Engineer: The target is a bacterial TfoX N-terminal domain-containing protein.

Target sequence: MKKWKPAPREAVAAFEAAISGLAGAEPRKMFGYSCVFAKGNMFAGLHEAGMVLRLPDEERAEFLGLKGSGQFEPMPGRVMREYVVVPKVLLNAPEKLRAWVEKSLAYVSSLPTKPKKGPSGSKRSKSAKK

Starting binder: RTYVVDLEDGLVLGVGDEGIVRVWTDDPDDFKFVDKYNYAEAEAKKKKDRLEIDLRLYVENDDGTTRNEVTYKITVELDEDGEMVDATVEKQ

Backbone model:
């Protein structure tokens, strides 16, 4: 029997504090990890790599200037371009982290709404490729 | 290294050299599996010429019971250099 590696405890605590009372955040689970969506788009979550955020290009470039930050790569060779990993310096700075989470929420709130049960073949009309 | 195998329902399986198994989406902008499965379990065994993986996807209820359970048997065939040359996915 094999379980996923848990998110680091420090990241869990920081994530929970950062999303507490955040209007518009819809909590969900992905393979045992907690995450939050807005209008059908994920904007923050937990992973074995730590806490992750979704950011647009300019804010992402600024975020990646933080020491210890990095692009999110959920498995080797699979980089999720718009997602970044929250560094330890920010996990220890709850007001600053909340401000970044609010930027992520604002970003995905500006995107087209995705249905909760999207058709399996919208942009992936490859459902015919069984 | 990690061997990557596409599954159905927008899922991707990653199997590392030491038997570490991960499941994620094939599209970071579409999480359609979130409503079908919230947990996964896997076992991986490495043979001389292949990896054998049993993958179980499900929803765990608050009382510890499960629903929407699907099991896959995956075989990753390896060449003499340890590179993937084929993969089969059997839904149980």
């Amino acid at each position: 029997m094999k379980k996923w590696k848990p998110a680091p405890r420090e990241a869990v605590a920081a994530f929970e504090a950062a999303i507490s009372g955040l209007a518009g955040a819809e909590p969900r689970k992905m393979f045992g990890y907690s995450c939050v969506f807005a209008k059908g788009n994920m904007f923050a979550g937990l992973h074995e790599a730590g806490m992750v955020l979704r950011l647009p290009d300019e804010e992402r470039a600024e975020f990646l200037g933080l020491k210890g930050s990095g692009q999110f790569e959920p498995m080797p060779g699979r980089v999720m371009r718009e997602y970044v990993v929250v560094p330890k310096v920010l996990l220890n700075a709850p007001e600053k982290l909340r401000a970044w989470v609010e930027k992520s929420l604002a970003y995905v709130s500006s995107l087209p709404t995705k249905p909760k049960k999207g058709p399996s073949g919208s942009k992936r009309s490859k459902s015919a490729k069984k | 290294r990690t061997y990557v195998v596409d599954l159905e329902d927008g899922l991707v399986l990653g199997v590392g050299d030491e038997g570490i198994v991960r499941v994620w989406t094939d599209d970071p902008d579409d999480f359609k599996f979130v409503d079908k499965y919230n947990y996964a379990e896997a076992e991986a065994k490495k043979k001389k010429d292949r990896l054998e993986i049993d993958l179980r996807l499900y929803v765990e209820n608050d009382d510890g019971t499960t629903r929407n359970e699907v099991t896959y048997k995956i075989t990753v065939e390896l060449d003499e250099d340890g590179e993937m040359v084929d993969a089969t996915v059997e839904k149980q």

Analyst: All structures and outcomes here are computed predictions, not measurements.

Engineer: In the first trial, does the binder replacement Val23→Arg undermine the starting design, our template?

Analyst: Yes, predicted binding weakens. Val23 rests against target Trp4 and Phe31, and the variant has no reliable pose. A long, charged side chain probably suits that aromatic patch poorly.

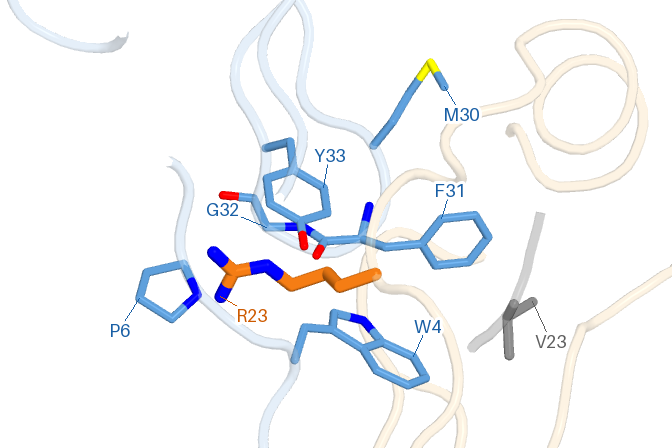
Val23→Arg overlaid on the earlier pose near target Trp4 and Phe31, with the old side chain gray, the new orange and target residues blue. Dashes in these pictures mark polar contacts in a single prediction; the text follows the consensus of the predictions, so the two can differ.

Engineer: Up, down or flat: predicted binding after Tyr39→Asp/Leu57→Tyr?

Analyst: Sharply down. Binder Tyr39 lies against target Gly32, while Leu57 grazes target Phe31. Losing a ring or crowding that loop could matter, but the variant's placement is uncertain.

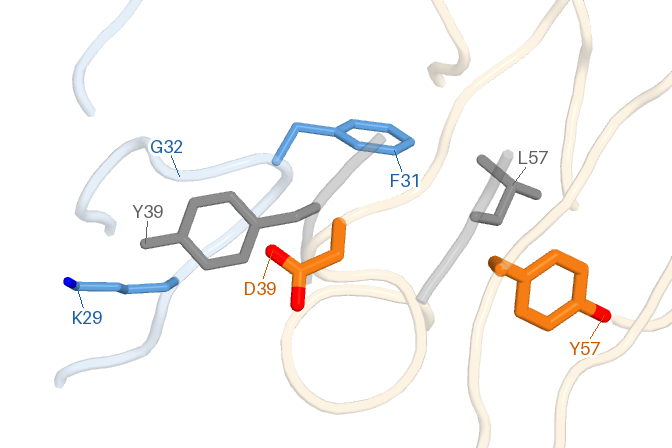
Tyr39→Asp/Leu57→Tyr near target Phe31 and Gly32.

Engineer: Compare Lys32→Leu with the template: which is predicted to bind more tightly?

Analyst: The template, by far. Binder Lys32 touches target Ser120, and the leucine variant finds no convincing pose. That modest contact hardly explains the loss.

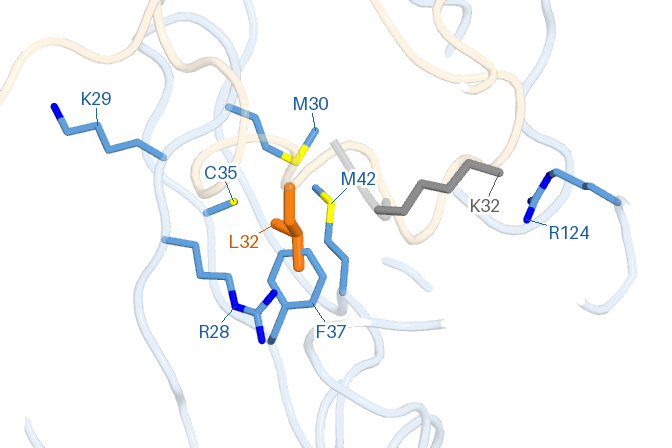
Lys32→Leu overlaid on the earlier pose near target Arg28, Met30 and Phe37.

Engineer: Would Asp6→Leu bind better or worse?

Analyst: Much worse, by prediction. Binder Asp6 forms a salt bridge with target Arg78. Leucine cannot pair with that charge, which may be why no clear pose emerges.

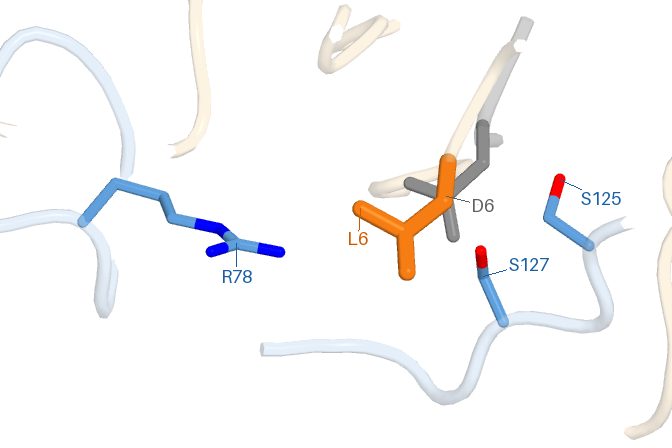
Asp6→Leu near target Arg78.

Engineer: Does Trp24→Leu undermine the template?

Analyst: Yes, modelled binding falls. Binder Trp24 nestles among target Met30, Phe31, His47, Phe72, Pro74 and Met80. The variant's pose is uncertain, but leucine probably cannot cover what the broad ring does.

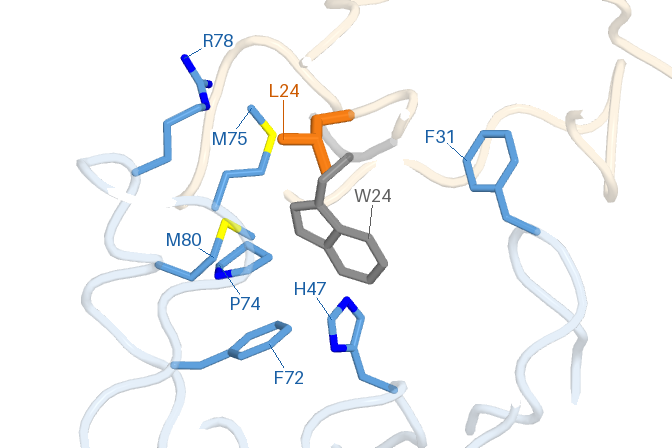
Trp24→Leu near target Phe31, His47, Phe72 and Pro74.

Engineer: Which way does predicted binding go after Gly14→Ala/Ile20→Leu/Lys32→Leu?

Analyst: Far down, with no dependable pose. Binder Gly14 skims target Met75, and Ile20 meets target Lys5. Lys32→Leu is costly alone, so it could account for this.

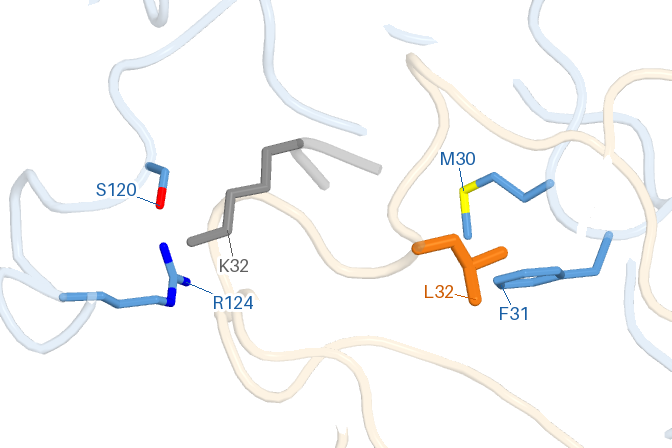
Lys32→Leu overlaid on the earlier pose near target Met30 and Ser120.

Engineer: Which should bind more tightly, Leu13→Phe/Asp30→Phe/Phe31→Leu or the template?

Analyst: The template is predicted to. The binder's Phe31 sits against target Met30, Phe37 and Met42, whereas Leu13 only brushes target Met75 and Asp30 has no lasting contact. The variant cannot be placed reliably, nor any replacement singled out.

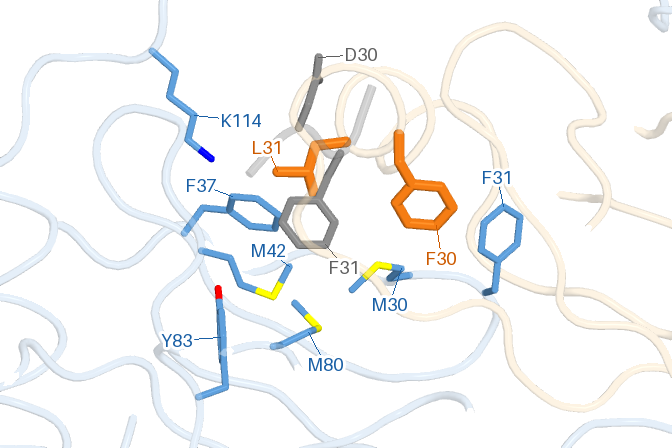
Phe31→Leu and Asp30→Phe near target Met30, Phe37 and Met42.

Engineer: Would Leu13→Asp bind better or worse?

Analyst: Worse in the prediction, with an unresolved pose. Binder Leu13 hardly reaches target Met75, so contacts explain little. Aspartate is a poor strand former and might unsettle the binder's sheet.

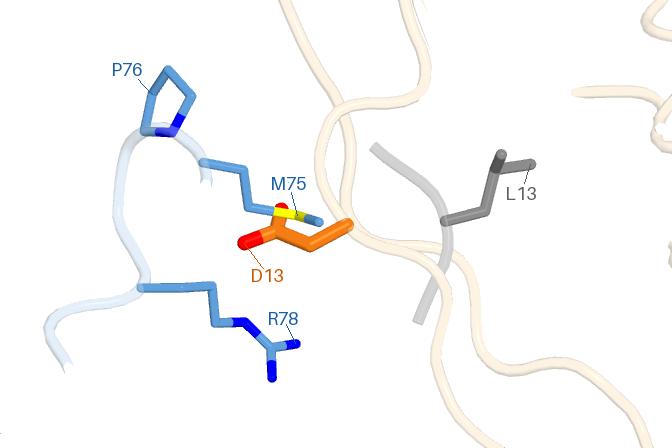
Leu13→Asp overlaid on the earlier pose near target Met75 and Arg78.

Engineer: Does Leu11→Trp/Asp30→Tyr/Lys32→Asn undermine the template?

Analyst: Yes, severely in the model, leaving no trustworthy pose. Tryptophan might crowd target Phe31, which binder Leu11 touches, but Lys32 and its contact with target Ser120 also change, so the cause stays open.

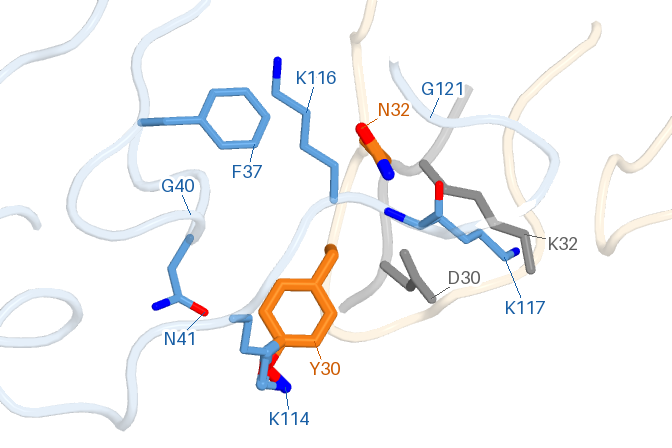
Asp30→Tyr and Lys32→Asn near target Phe37, Lys114 and Lys116.

Engineer: Up, down or flat after Arg22→Val/Phe31→Leu?

Analyst: Predicted binding is down, and the pose is unclear. Valine cannot reproduce binder Arg22's salt bridge with target Glu48, and leucine offers target Met30, Phe37 and Met42 less surface. Either might contribute.

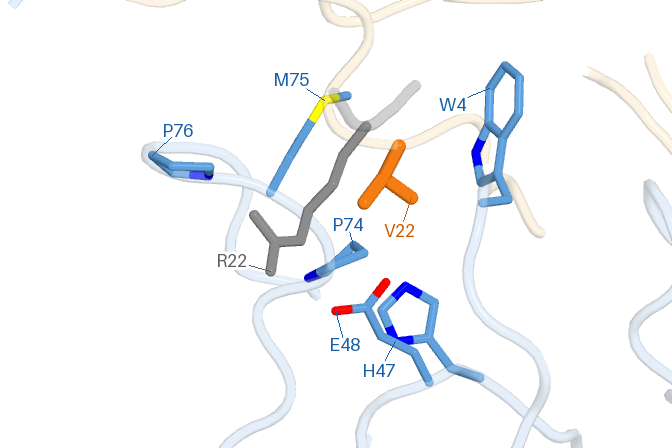
Arg22→Val near target Glu48 and Met75.

Engineer: Compare Asp29→Glu/Tyr39→Ile/Ala40→Ser with the template: which binds more tightly?

Analyst: The predictions favor the template. Binder Asp29 pairs with target Arg54, Tyr39 meets target Gly32, and Ala40 touches target Trp4 and Phe31. Glutamate keeps the charge but reaches farther, possibly straining the pairing. Without a firm pose, that remains a guess.

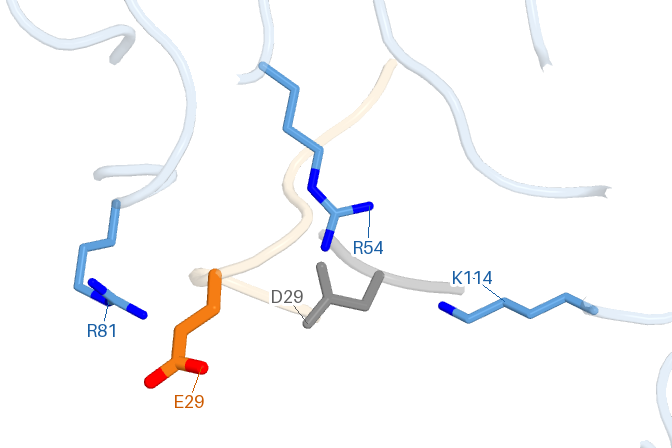
Asp29→Glu overlaid on the earlier pose near target Arg54 and Lys114.

Engineer: Would Trp24→Val bind better or worse?

Analyst: Far worse, as computed, with no settled pose. Valine is smaller than leucine and loses more, suggesting that the pocket around target His47, Phe72 and Pro74 needs bulk.

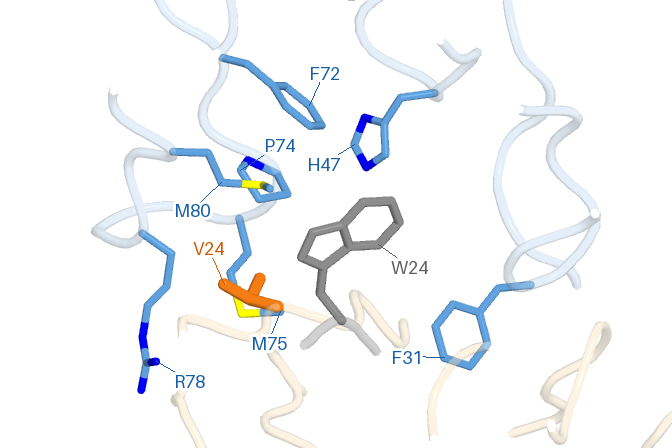
Trp24→Val overlaid on the earlier pose near target His47, Phe72 and Pro74.

Engineer: Does Lys48→Asp undermine the template?

Analyst: No, predicted binding improves, and this becomes the template. Neither residue steadily contacts the target, but the pose shifts. Binder Asp35 gains a salt bridge with target Arg28, Trp24 reaches target Tyr33, and Val4 meets target Met75, while binder Asn38 loses its backbone bond to target Phe31. Extra negative charge may suit this lysine-rich target, though the effect looks indirect.

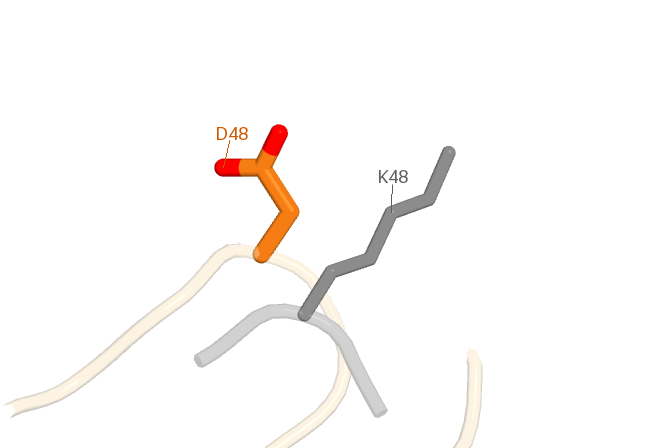
Lys48→Asp, with no target residue close enough to draw.

Engineer: Up, down or flat after Gly19→Glu/Asp26→Thr/Pro28→Trp?

Analyst: Predicted binding is flat, so the template stays. Binder Trp28 leans on target Met80 as proline does, position 26 still grazes target Arg78, and Glu19 just reaches target Lys2. The larger ring finds no new partner.

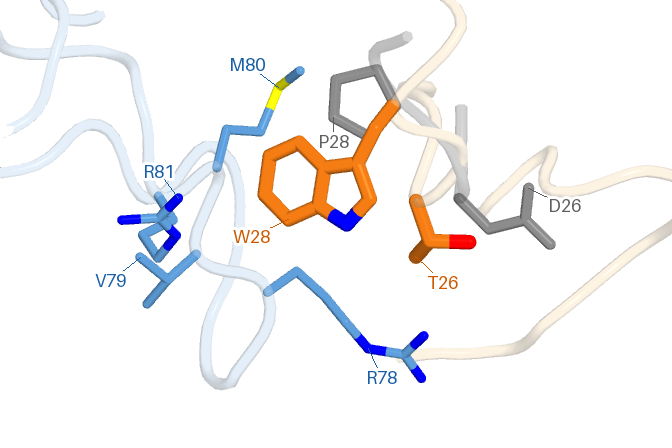
Pro28→Trp and Asp26→Thr near target Arg78 and Met80.

Engineer: Which binds more tightly, Asp6→Glu/Arg22→Glu/Val34→Thr or the template?

Analyst: The template, by a wide predicted margin. The variant lacks a credible pose. Reversing binder Arg22's charge could repel target Glu48, but the replacements also lengthen target Arg78's partner and add polarity beside target Met30 and Phe37.

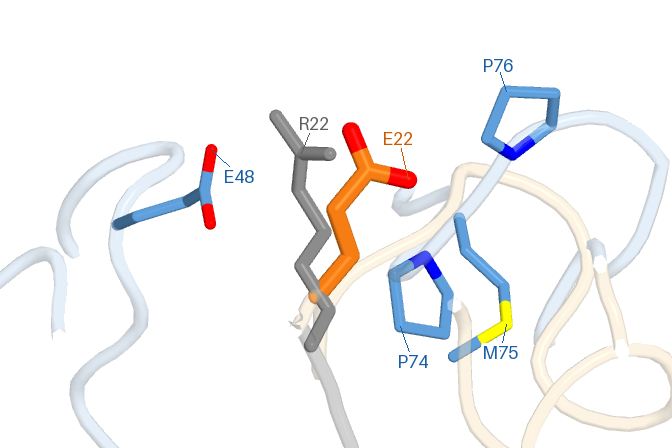
Arg22→Glu overlaid on the earlier pose near target Glu48.

Engineer: Would Phe31→Ala/Asn38→Gly bind better or worse?

Analyst: Better in the model, and both are carried forward. Binder Ala31 gives up phenylalanine's contacts with target Phe37 and Met42. Gly38 lightly skirts target Lys2 to Trp4, Phe31 and Gly32. Binder Tyr37 trades its backbone bond with target Phe31 for one to target Trp4, Lys36 bonds to target Phe31's backbone, and Glu41 reaches target Met1. Smaller side chains may let the backbones settle together, though neither replacement is isolated.

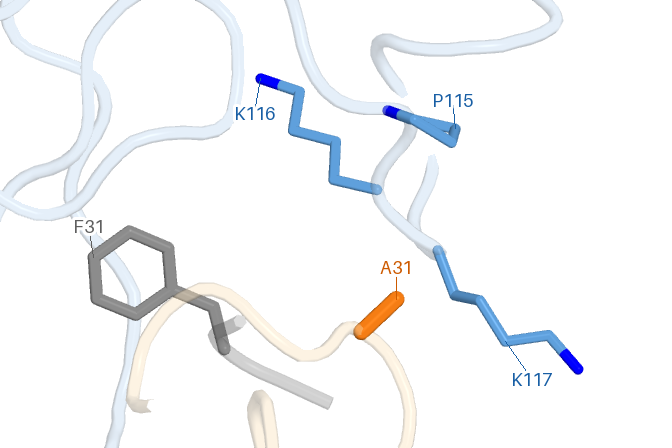
Phe31→Ala, with the old binder overlaid on the new pose, near target Pro115, Lys116 and Lys117.

Engineer: Does Arg22→Asn/Gly38→Phe/Ala40→Asp undermine the template?

Analyst: Yes, predicted binding drops steeply. Binder Asn22 bonds to target Pro74's backbone, but the salt bridge with target Glu48 is gone. Phe38 rests on target Gly32, while Asp40 loses alanine's backbone bond with target Lys2 and its snug fit against Trp4. Binder Val23 and Tyr37 also lose target Trp4. Together, these changes seem to loosen the hold on the target's N-terminus.

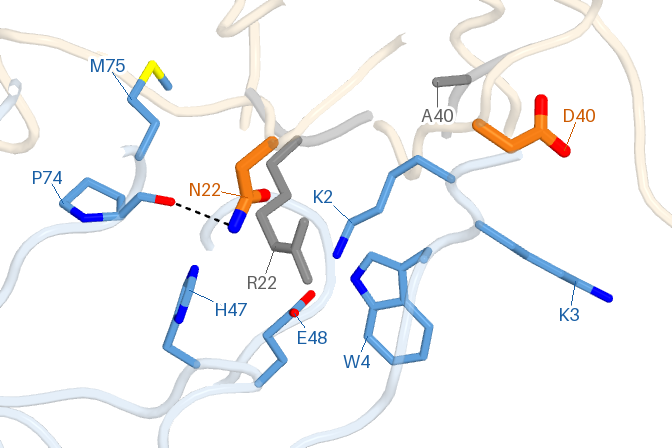
Arg22→Asn and Ala40→Asp near target Lys2, Trp4, Glu48 and Pro74.

Engineer: Up, down or flat after Ala40→Met/Glu69→Val/Met84→Glu?

Analyst: Predicted binding is up, making this the template. Binder Met40 keeps the backbone bond with target Lys2 and the contact with Trp4, whose ring may suit a longer nonpolar neighbor. Binder Val23 gains a backbone bond to target Trp4 but leaves target Phe31. Positions 69 and 84 make no steady contact, yet could share the credit.

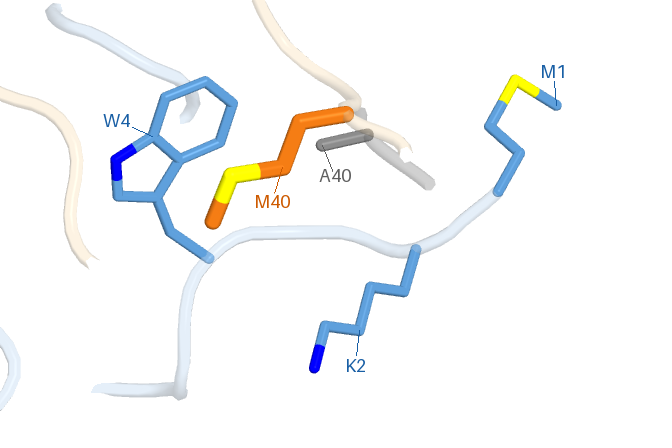
Ala40→Met near target Met1, Lys2 and Trp4.

Engineer: Compare Thr2→Tyr/Lys32→Pro/Lys36→Pro with the template: which binds more tightly?

Analyst: The template is predicted to, by far. Binder Tyr2 adds target Met75 to its contact with Pro76, but neither proline steadily touches the target. The pose shifts, parting binder Val23 from target Trp4 and Trp24 from target Tyr33. Proline restricts the backbone and cannot donate a hydrogen bond, so the loop may be distorted.

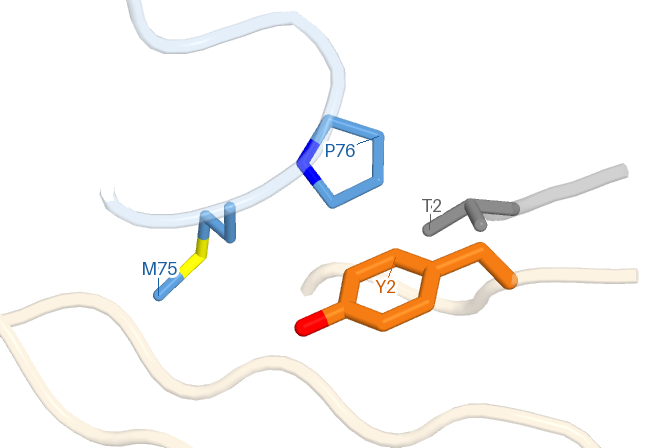
Thr2→Tyr near target Met75 and Pro76.

Engineer: Which design is best overall?

Analyst: The one carrying Lys48→Asp/Phe31→Ala/Asn38→Gly/Ala40→Met/Glu69→Val/Met84→Glu, predicted to bind far better than the start, with a confident interface.

Final binder: RTYVVDLEDGLVLGVGDEGIVRVWTDDPDDAKFVDKYGYMEAEAKKKDDRLEIDLRLYVENDDGTTRNVVTYKITVELDEDGEEVDATVEKQ

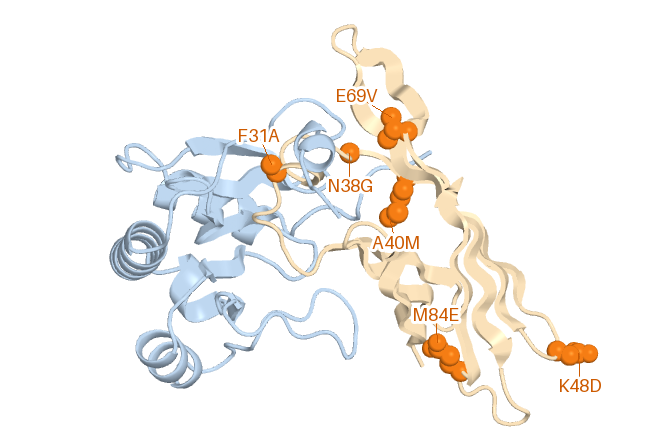
The final complex, with the target pale blue, the binder pale orange and changed side chains as orange spheres.

Engineer: What does this target want from a binder?

Analyst: The predictions favor a large aromatic at binder position 24, against target Phe31, Tyr33, His47, Phe72 and Pro74, and nonpolar residues at 23 and 40 beside target Trp4. They favor complementary charges: binder Asp6 and Asp26 with target Arg78, Asp29 with target Arg54 and Lys114, Asp35 with target Arg28, and Arg22 with target Glu48. Backbone bonds join binder 35 and 37 to target Lys29, Phe31 and Gly32, and binder 40 to target Lys2. Small residues at binder 31 and 38 are favored as a pair, as is aspartate at 48, away from the interface.

They disfavor shrinking binder Trp24, removing Asp6's charge, and placing arginine at 23, aspartate at 13 or leucine at 32. Replacing Arg22 or adding prolines at 32 and 36 also looks risky, though that evidence comes only from combined replacements.